# Substitutions in a minibinder against a Trametes ABM domain-containing protein

The starting design is a 76-residue minibinder directed at an ABM domain-containing protein from Trametes.

Target sequence: MSLPTIEVVWKQATEAFRADPKNREHVKSAFDILSAQKGQLQKYFGVQHEDRATAYAIIAWAELDDHYKLMNDAETYPRLGEATKSFFEPSSPSNMVHVRPTAEPFKAFEAPVTEIAWFTLKEGHSKSDLEQQVDALTKTILAGGPANGVVSGAWGPTVEKDSVIGLFLGWTSVEAHWNAVKDKTIGDMIAKIQTIASVEVIHIPLTKW

Starting binder: SITAKELIERLAEIAPILAREGNSDSWRFVMAVRRLRKEVEAAGDGGMTADEAWARFEELFDNADDDDADDDDLVI

Predicted starting complex, target first:
């Protein structure tokens, strides 16, 4: 099958949603609208583990075009906007990126915890070098398999920023992730990446729609 | 002649083409179209000509990485 385009959108959670983040009723109105769109594949939602305050939606599209068509639909998109107010605070800043993963990402989103890592290339360095290093890191982590609490992973460039790539990793727990990076080989790979890119990491327990 | 609203619809048709071609400007194009539509709607019927809308589109496209609150329209 062709690889999806993954929309990652995050915004401050409403109080109701952050208090009850697995309840499908918070996202139902918005996710029903999304389900009706051409090319819409899978959808996931949750609240960031670290701050317990940032709401995430992860939306898989068959094509980036399909999402752009929705964004430019002057009748549907405002209705979608109203429907998101049950889980996204209206007055807070919203964030959106699209990732084009180089492998199927769905199992990572369906793991008990999903790590999202953002790698931002430092000035003067090669994006190709960063991609090679992230790919090698991902493969090495995945080789540890279930014994190391890793479920699945996929990485890809973002559409919006040439200097940024994203990595999705599924873990059995946040602790499993931090234990895995204590491995000398993995730790050395991460340190090497940090010489050419800054790294931001968050974790989300996602619920599949 | 075309209206500003007709110009917007024609511009909106280009963004999917850029995305299919892997053009890195596709999101900048989408954002510029969305922002122009807001300005045309705010100006009301007859408030902006197609020529004015085109000039405005070029400015919006060139400045698409602007951090202002216009991104509040992005919801999903």
């Amino acid at each position: 099958m062709s690889l999806p385009t993954i929309e990652v959108v995050w915004k401050q959670a409403t109080e109701a949603f952050r208090a009850d983040p697995k309840n499908r009723e918070h996202v139902k109105s918005a996710f029903d609208i999304l389900s009706a769109q051409k090319g819409q594949l899978q959808k996931y939602f949750g609240v960031q583990h670290e701050d317990r305050a940032t709401a995430y939606a992860i939306i898989a599209w068959a094509e980036l075009d399909d999402h752009y068509k929705l964004m430019n639909d002057a009748e549907t998109y405002p209705r979608l906007g109203e429907a998101t107010k049950s889980f996204f605070e209206p007055s807070s800043p919203s964030n959106m990126v699209h990732v084009r993963p180089t492998a199927e990402p769905f199992k990572a989103f369906e793991a008990p915890v999903t790590e999202i890592a953002w790698f931002t290339l430092k000035e003067g360095h090669s994006k190709s070098d960063l991609e090679q290093q992230v790919d090698a890191l991902t493969k090495t982590i995945l080789a540890g398999g279930p014994a190391n609490g890793v479920v699945s992973g996929a990485w890809g460039p973002t559409v919006e920023k040439d200097s940024v790539i994203g990595l999705f990793l599924g873990w059995t727990s946040v602790e499993a992730h931090w234990n895995a990076v204590k491995d000398k080989t993995i730790g050395d790979m991460i340190a090497k990446i940090q010489t050419i890119a800054s790294v931001e990491v968050i974790h989300i327990p996602l619920t599949k729609w | 002649s075309i209206t500003a609203k007709e110009l917007i619809e024609r511009l909106a048709e280009i963004a999917p083409i850029l995305a299919r071609e892997g053009n890195s400007d596709s999101w900048r194009f989408v954002m510029a179209v969305r922002r122009l539509r807001k300005e045309v709607e705010a100006a009301g019927d007859g408030g902006m000509t197609a020529d004015e809308a085109w000039a405005r589109f070029e400015e919006l496209f060139d400045n698409a990485d602007d951090d202002d609150a216009d991104d509040d329209d992005l919801v999903i």

All structures, and all judgments of whether binding rises, falls or holds, are computed rather than measured.

On binder helix 1, A12, P16, A19 and R20 lie along the target helix bearing L64, D65, Y68 and N72, with R20 forming a salt bridge to D65. On helix 2, S26, W27 and V30 gather around target Y68. The binder's tail ends at I76, which rests against target L34, T84 and F88 and makes backbone hydrogen bonds to target H67 and Y77.

Each mutant is made from, and compared with, the best design so far, called the parent.

## 1. S26A and V30T

In the S26A/V30T mutant, the interaction with the target is predicted to be preserved. A26 still touches target Y68 but loses serine's hydrogen bond, while the more polar T30 only grazes that ring. The hydrogen bond appears dispensable here. The parent is kept.

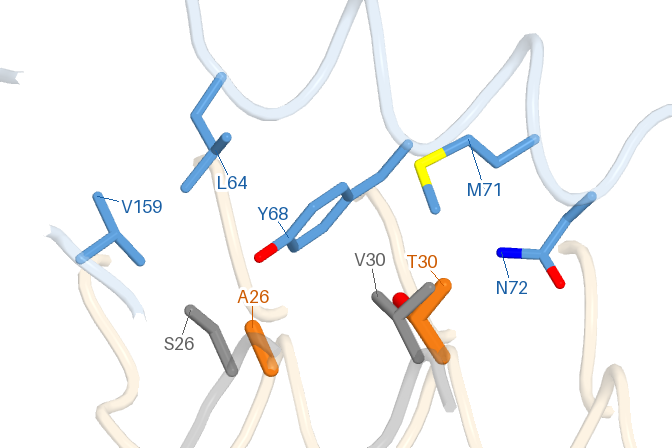
V30T and S26A near target Y68, M71 and N72, with old side chains gray, new ones orange and target residues blue. Only one of the repeated predictions is pictured each time, with dashes for its possible hydrogen bonds; some don't hold up in repeat predictions, and the text doesn't count them.

## 2. D70L

For this binder, D70L is predicted to be binding-neutral. Neither side chain at this loop position holds a steady target contact, which probably explains the indifference. The substitution is not retained.

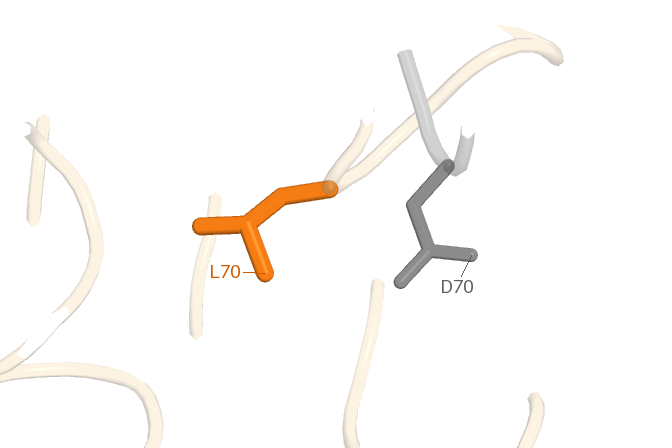
D70L, with the old binder overlaid on the new pose and no target residue near enough to draw.

## 3. A19P and L74E

A19P with L74E gives impaired predicted binding. The mutant cannot be placed reliably, so its contacts are unknown. Proline may distort helix 1 where A19 meets target L64 and Y68, and glutamate puts a charge where tail residue L74 lay against target M96. Either could be responsible, and the parent stands.

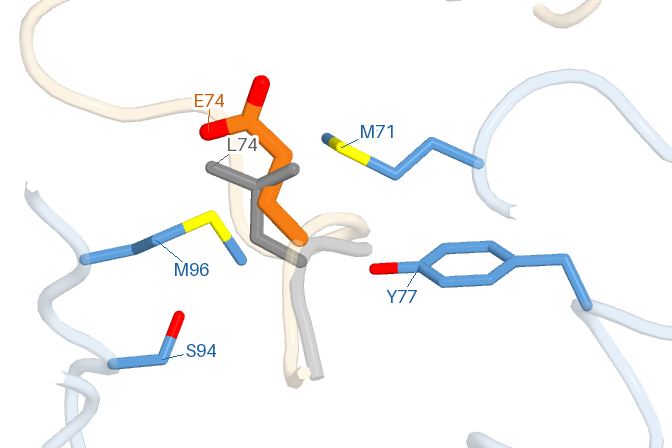
L74E beside target M71, Y77, S94 and M96.

## 4. G22D and V30L

In the G22D/V30L mutant, the modelled interaction is greatly strengthened. Loop residue G22 had no stable partner, whereas D22 forms a salt bridge with target R100. L30 keeps valine's contact with target Y68 and extends to M71. Both charge pairing and fuller nonpolar packing plausibly help, though their shares are unresolved. This mutant becomes the parent.

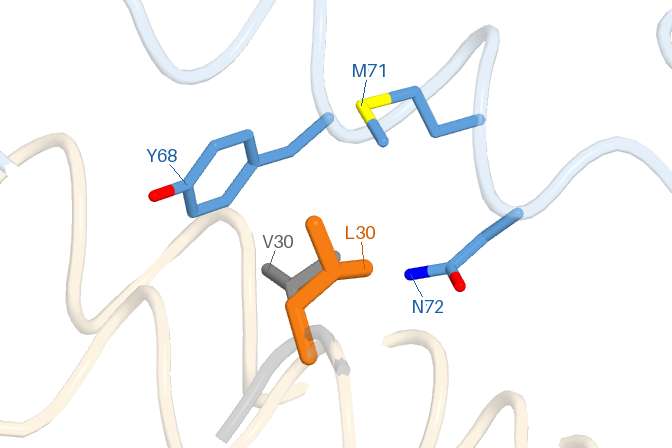
V30L beside target Y68, M71 and N72.

## 5. D73M and I76H

Together, D73M and I76H are predicted to hinder binding severely, and no dependable pose emerges. Binder D73 only brushed target Y77, while I76 sat against target L34 and T84. Polar histidine in that largely nonpolar site is the likelier cause, but it is not tested alone. Both are discarded.

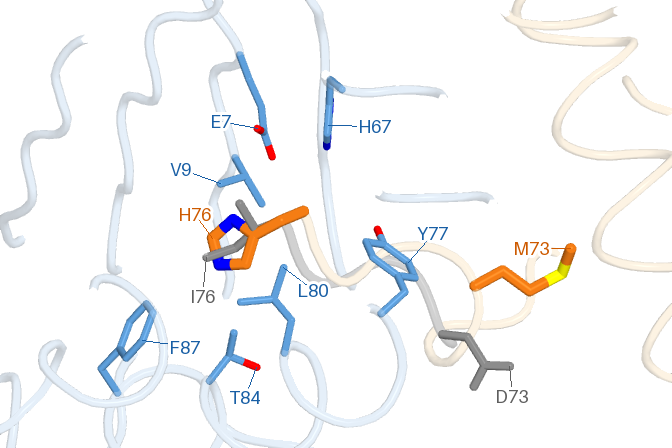
I76H and D73M, with target V9, H67, Y77, L80, T84 and F87.

## 6. D66E

Predicted binding is essentially unaltered by D66E. The loop side chain lengthens and keeps its charge, but neither form engages the target consistently. The parent is unchanged.

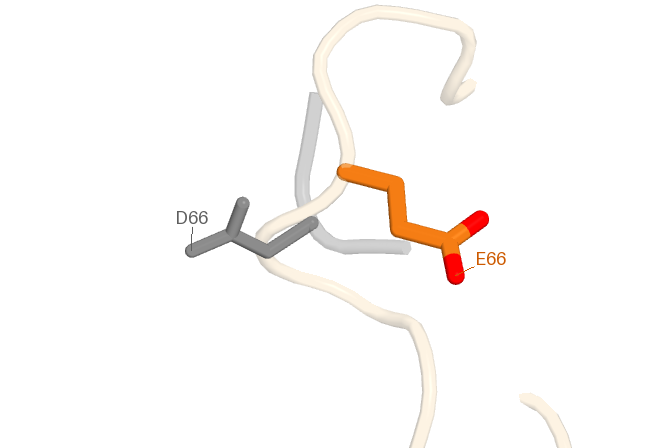
D66E, with no target residue close enough to show.

## 7. L30N and I76E

In the L30N/I76E mutant, the predicted interaction is greatly weakened, and the pose is uncertain. Binder L30 had covered target Y68 and M71, and I76 had met target L34 and T84. An amide and a carboxylate are presumably costly to bury on those surfaces. Neither is kept.

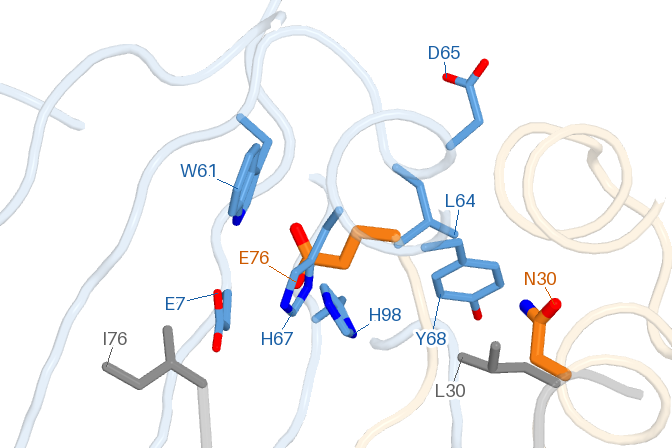
I76E and L30N, overlaid on the earlier design's pose, with target E7, L64, H67 and Y68.

## 8. I76M

I76M is computed to be binding-neutral. Methionine retains the backbone hydrogen bonds and isoleucine's partners, and also reaches target V9, F31, L80, F87 and F88. The pocket seems to accept a flexible nonpolar chain, but the wider contact brings no clear gain. I76 stays.

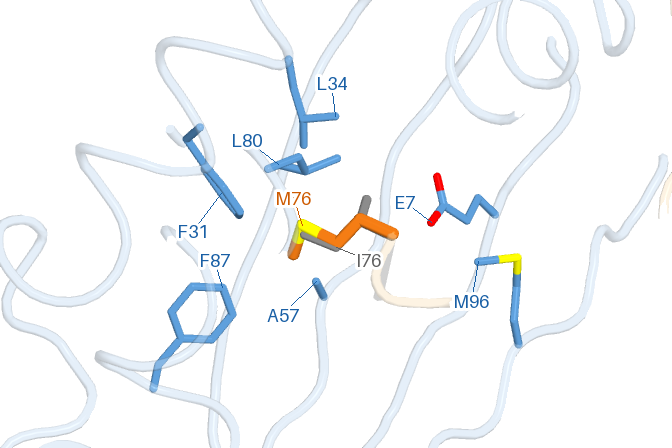
I76M among target F31, L34, A57, L80 and F87.

## 9. S26M

S26M sharply impairs predicted binding and leaves no trustworthy pose. Binder S26 sat against target Y68 and hydrogen-bonded to it. Because alanine was tolerated in mutant 1, crowding by methionine is a better explanation than the missing hydroxyl. Serine is retained.

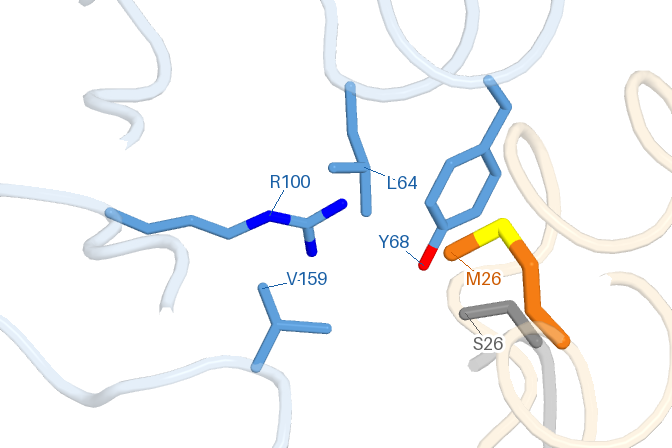
S26M near target L64, Y68, R100 and V159.

## 10. P16S and D70L

In the P16S/D70L mutant, the interaction is predicted to be strengthened. On helix 1, S16 exchanges proline's packing against target D65, Y68 and K69 for a hydrogen bond to D65. L70 lightly contacts target S94 and N95, and binder R37 gains a hydrogen bond to target N72 as A12 loses one.

D70L alone was neutral, which points toward serine, but that test used a different parent. Both substitutions are carried forward.

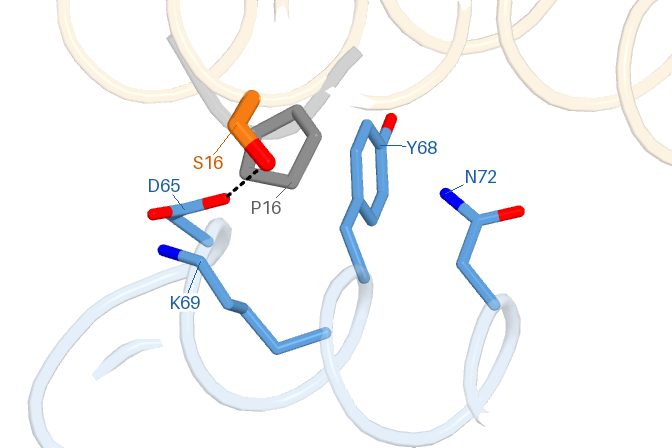
P16S beside target D65, Y68, K69 and N72.

## 11. A19G and R20Q

The A19G/R20Q pair is expected to hinder binding strongly. G19 makes a backbone hydrogen bond to target R100 but loses alanine's packing against target L64, D65 and Y68. Q20 replaces the salt bridge to D65 with a hydrogen bond. Lost packing, weaker charge pairing and a more flexible helix could all contribute. The parent is kept.

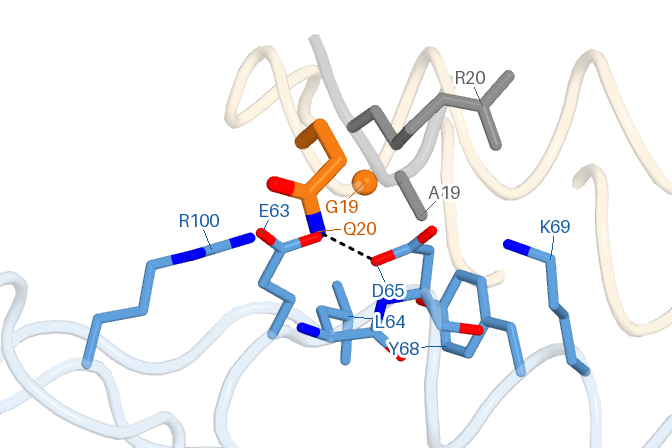
R20Q and A19G, with target L64, D65, Y68, K69 and R100.

## 12. R35L

Modelled binding is about the same with R35L. This helix 2 position has no lasting target contact with either side chain, and shifts in the tail's contacts have no evident net effect. R35 remains.

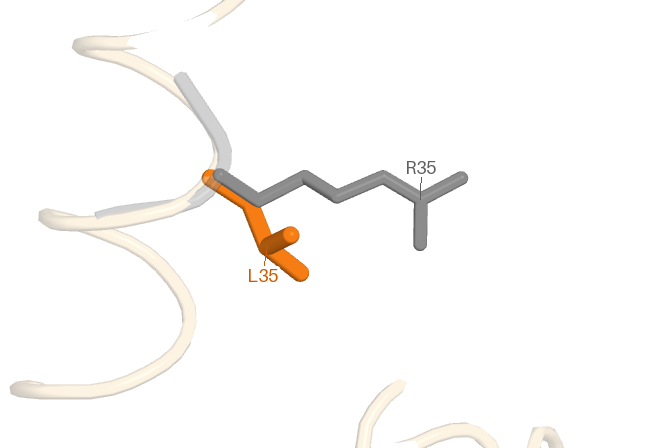
R35L, with no target residue within drawing range.

## 13. S16H and W27R

In the S16H/W27R mutant, the computed interaction is much weaker. H16 keeps the hydrogen bond to target D65 and adds packing nearby. R27 gains a salt bridge to target E160 but loses tryptophan's packing against target Y68, M71 and H98. The new polar contacts probably cannot replace the broad aromatic ring, although H16 may share the blame. Both are dropped.

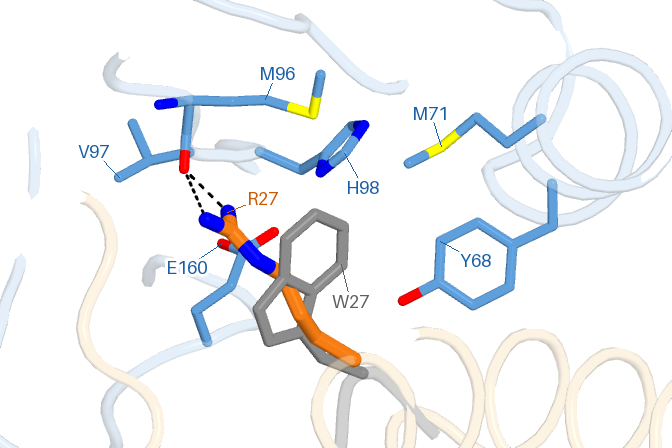
W27R among target Y68, M71, M96, H98 and E160.

## 14. R20G and L30E

R20G with L30E is predicted to hinder binding. G20 gives up the salt bridge to target D65. E30 still touches target Y68 and hydrogen-bonds to N72, but loses M71. Either loss could outweigh the new hydrogen bond, and the parent stands.

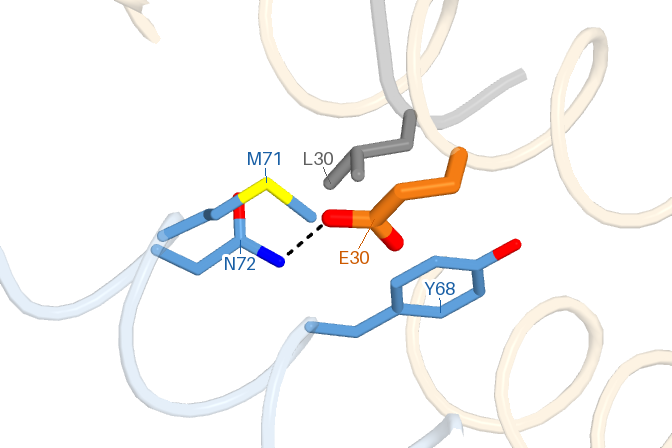
L30E beside target Y68, M71 and N72.

## 15. D22N and L70Y

D22N with L70Y leaves predicted binding about level. N22 holds target R100 through a hydrogen bond in place of the salt bridge, suggesting that a neutral polar partner suffices. Y70 loses leucine's marginal contacts with target S94 and N95. Neither is adopted.

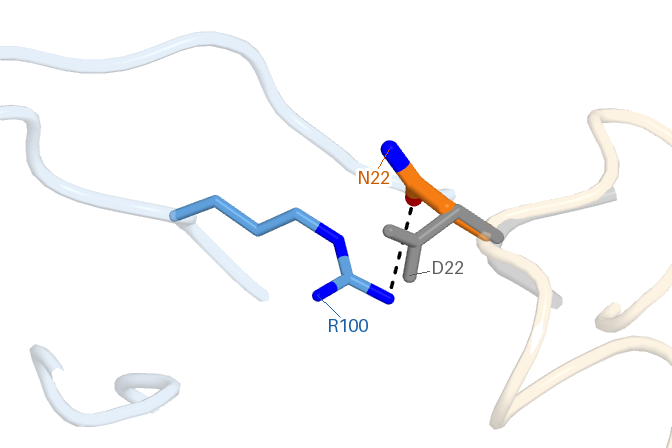
D22N beside target R100.

## 16. L70D and I76F

In the L70D/I76F mutant, the predicted interaction is weakened. F76 keeps isoleucine's contacts and adds target V9, F31, A57 and L80, while D70 loses leucine's faint ones. The rigid ring may strain the pocket, or reverting position 70 may be costly; the contacts do not settle this. The parent is retained.

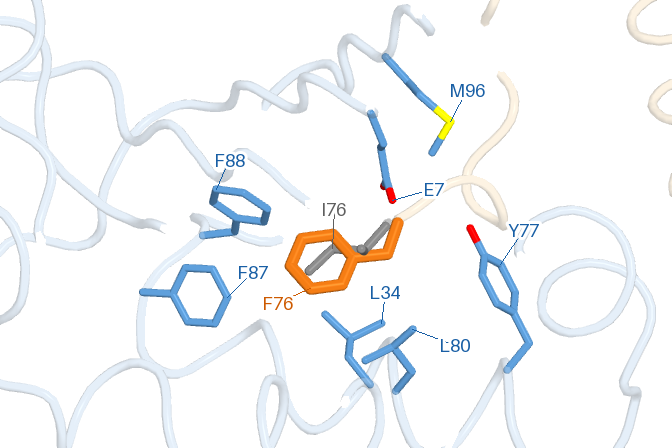
I76F among target L34, Y77, L80, F87 and F88.

## 17. A19R

A19R is predicted to hinder binding severely, with no reliable placement of the binder. Its A19 fitted closely against target L64, D65 and Y68. Arginine is probably too large there, and may also be repelled by target R100. Alanine stays.

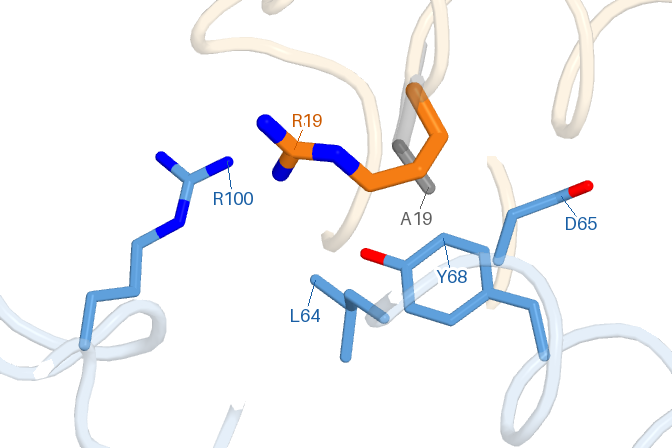
A19R near target L64, D65, Y68 and R100.

## 18. D66E

On the current parent, D66E improves predicted binding. Where aspartate had no steady partner, the longer glutamate reaches target K161. Binder L70 also settles against target N95 and M96, while V75 loses some packing. The same substitution was neutral in mutant 6, so its benefit may depend on the intervening P16S and D70L. It is carried forward.

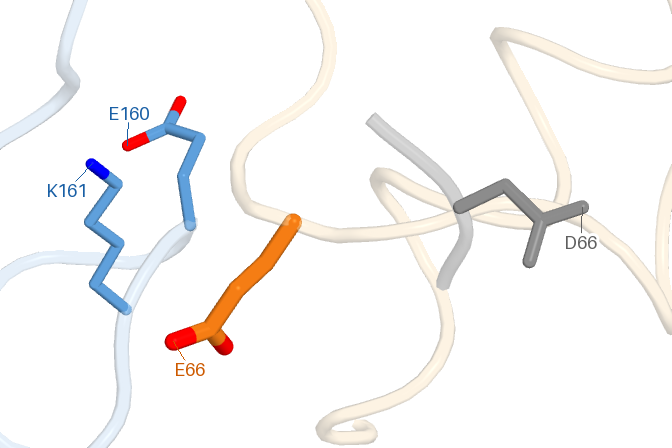
D66E near target E160 and K161, with the old binder overlaid on the new pose.

## Final design

Mutant 18 is the best design overall, carrying P16S, G22D, V30L, D66E and D70L. Its interface is modelled with confidence, and its predicted binding is far better than that of the starting design.

Final binder: SITAKELIERLAEIASILAREDNSDSWRFLMAVRRLRKEVEAAGDGGMTADEAWARFEELFDNADEDDALDDDLVI

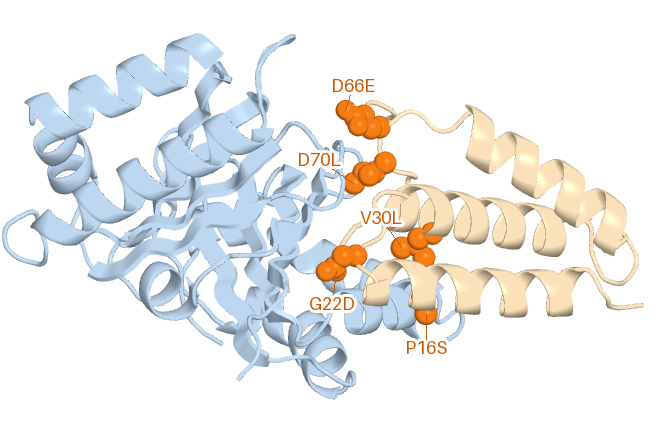
The final complex, with the target pale blue, the binder pale orange and side chains that differ from the start as orange spheres.

## What the target wants from a binder

The predictions favor close packing around target Y68 and M71: alanine at binder position 19, a small residue at 26, tryptophan at 27 and leucine at 30. At binder position 76, they favor isoleucine or methionine for the pocket around target L34, with the backbone bonded to target H67 and Y77.

Around these sites, the favored designs pair binder S16 and R20 with target D65, and binder D22 or N22 with target R100. In the final design, acidic binder residues E66 and D67 also meet target K161.

The predictions argue most directly against long side chains at binder positions 19 and 26. Paired substitutions also caution against glycine or proline at 19, losing R20 or W27, charge at 30 or 74, and polar residues at 76. Added contacts alone do not guarantee better predicted binding.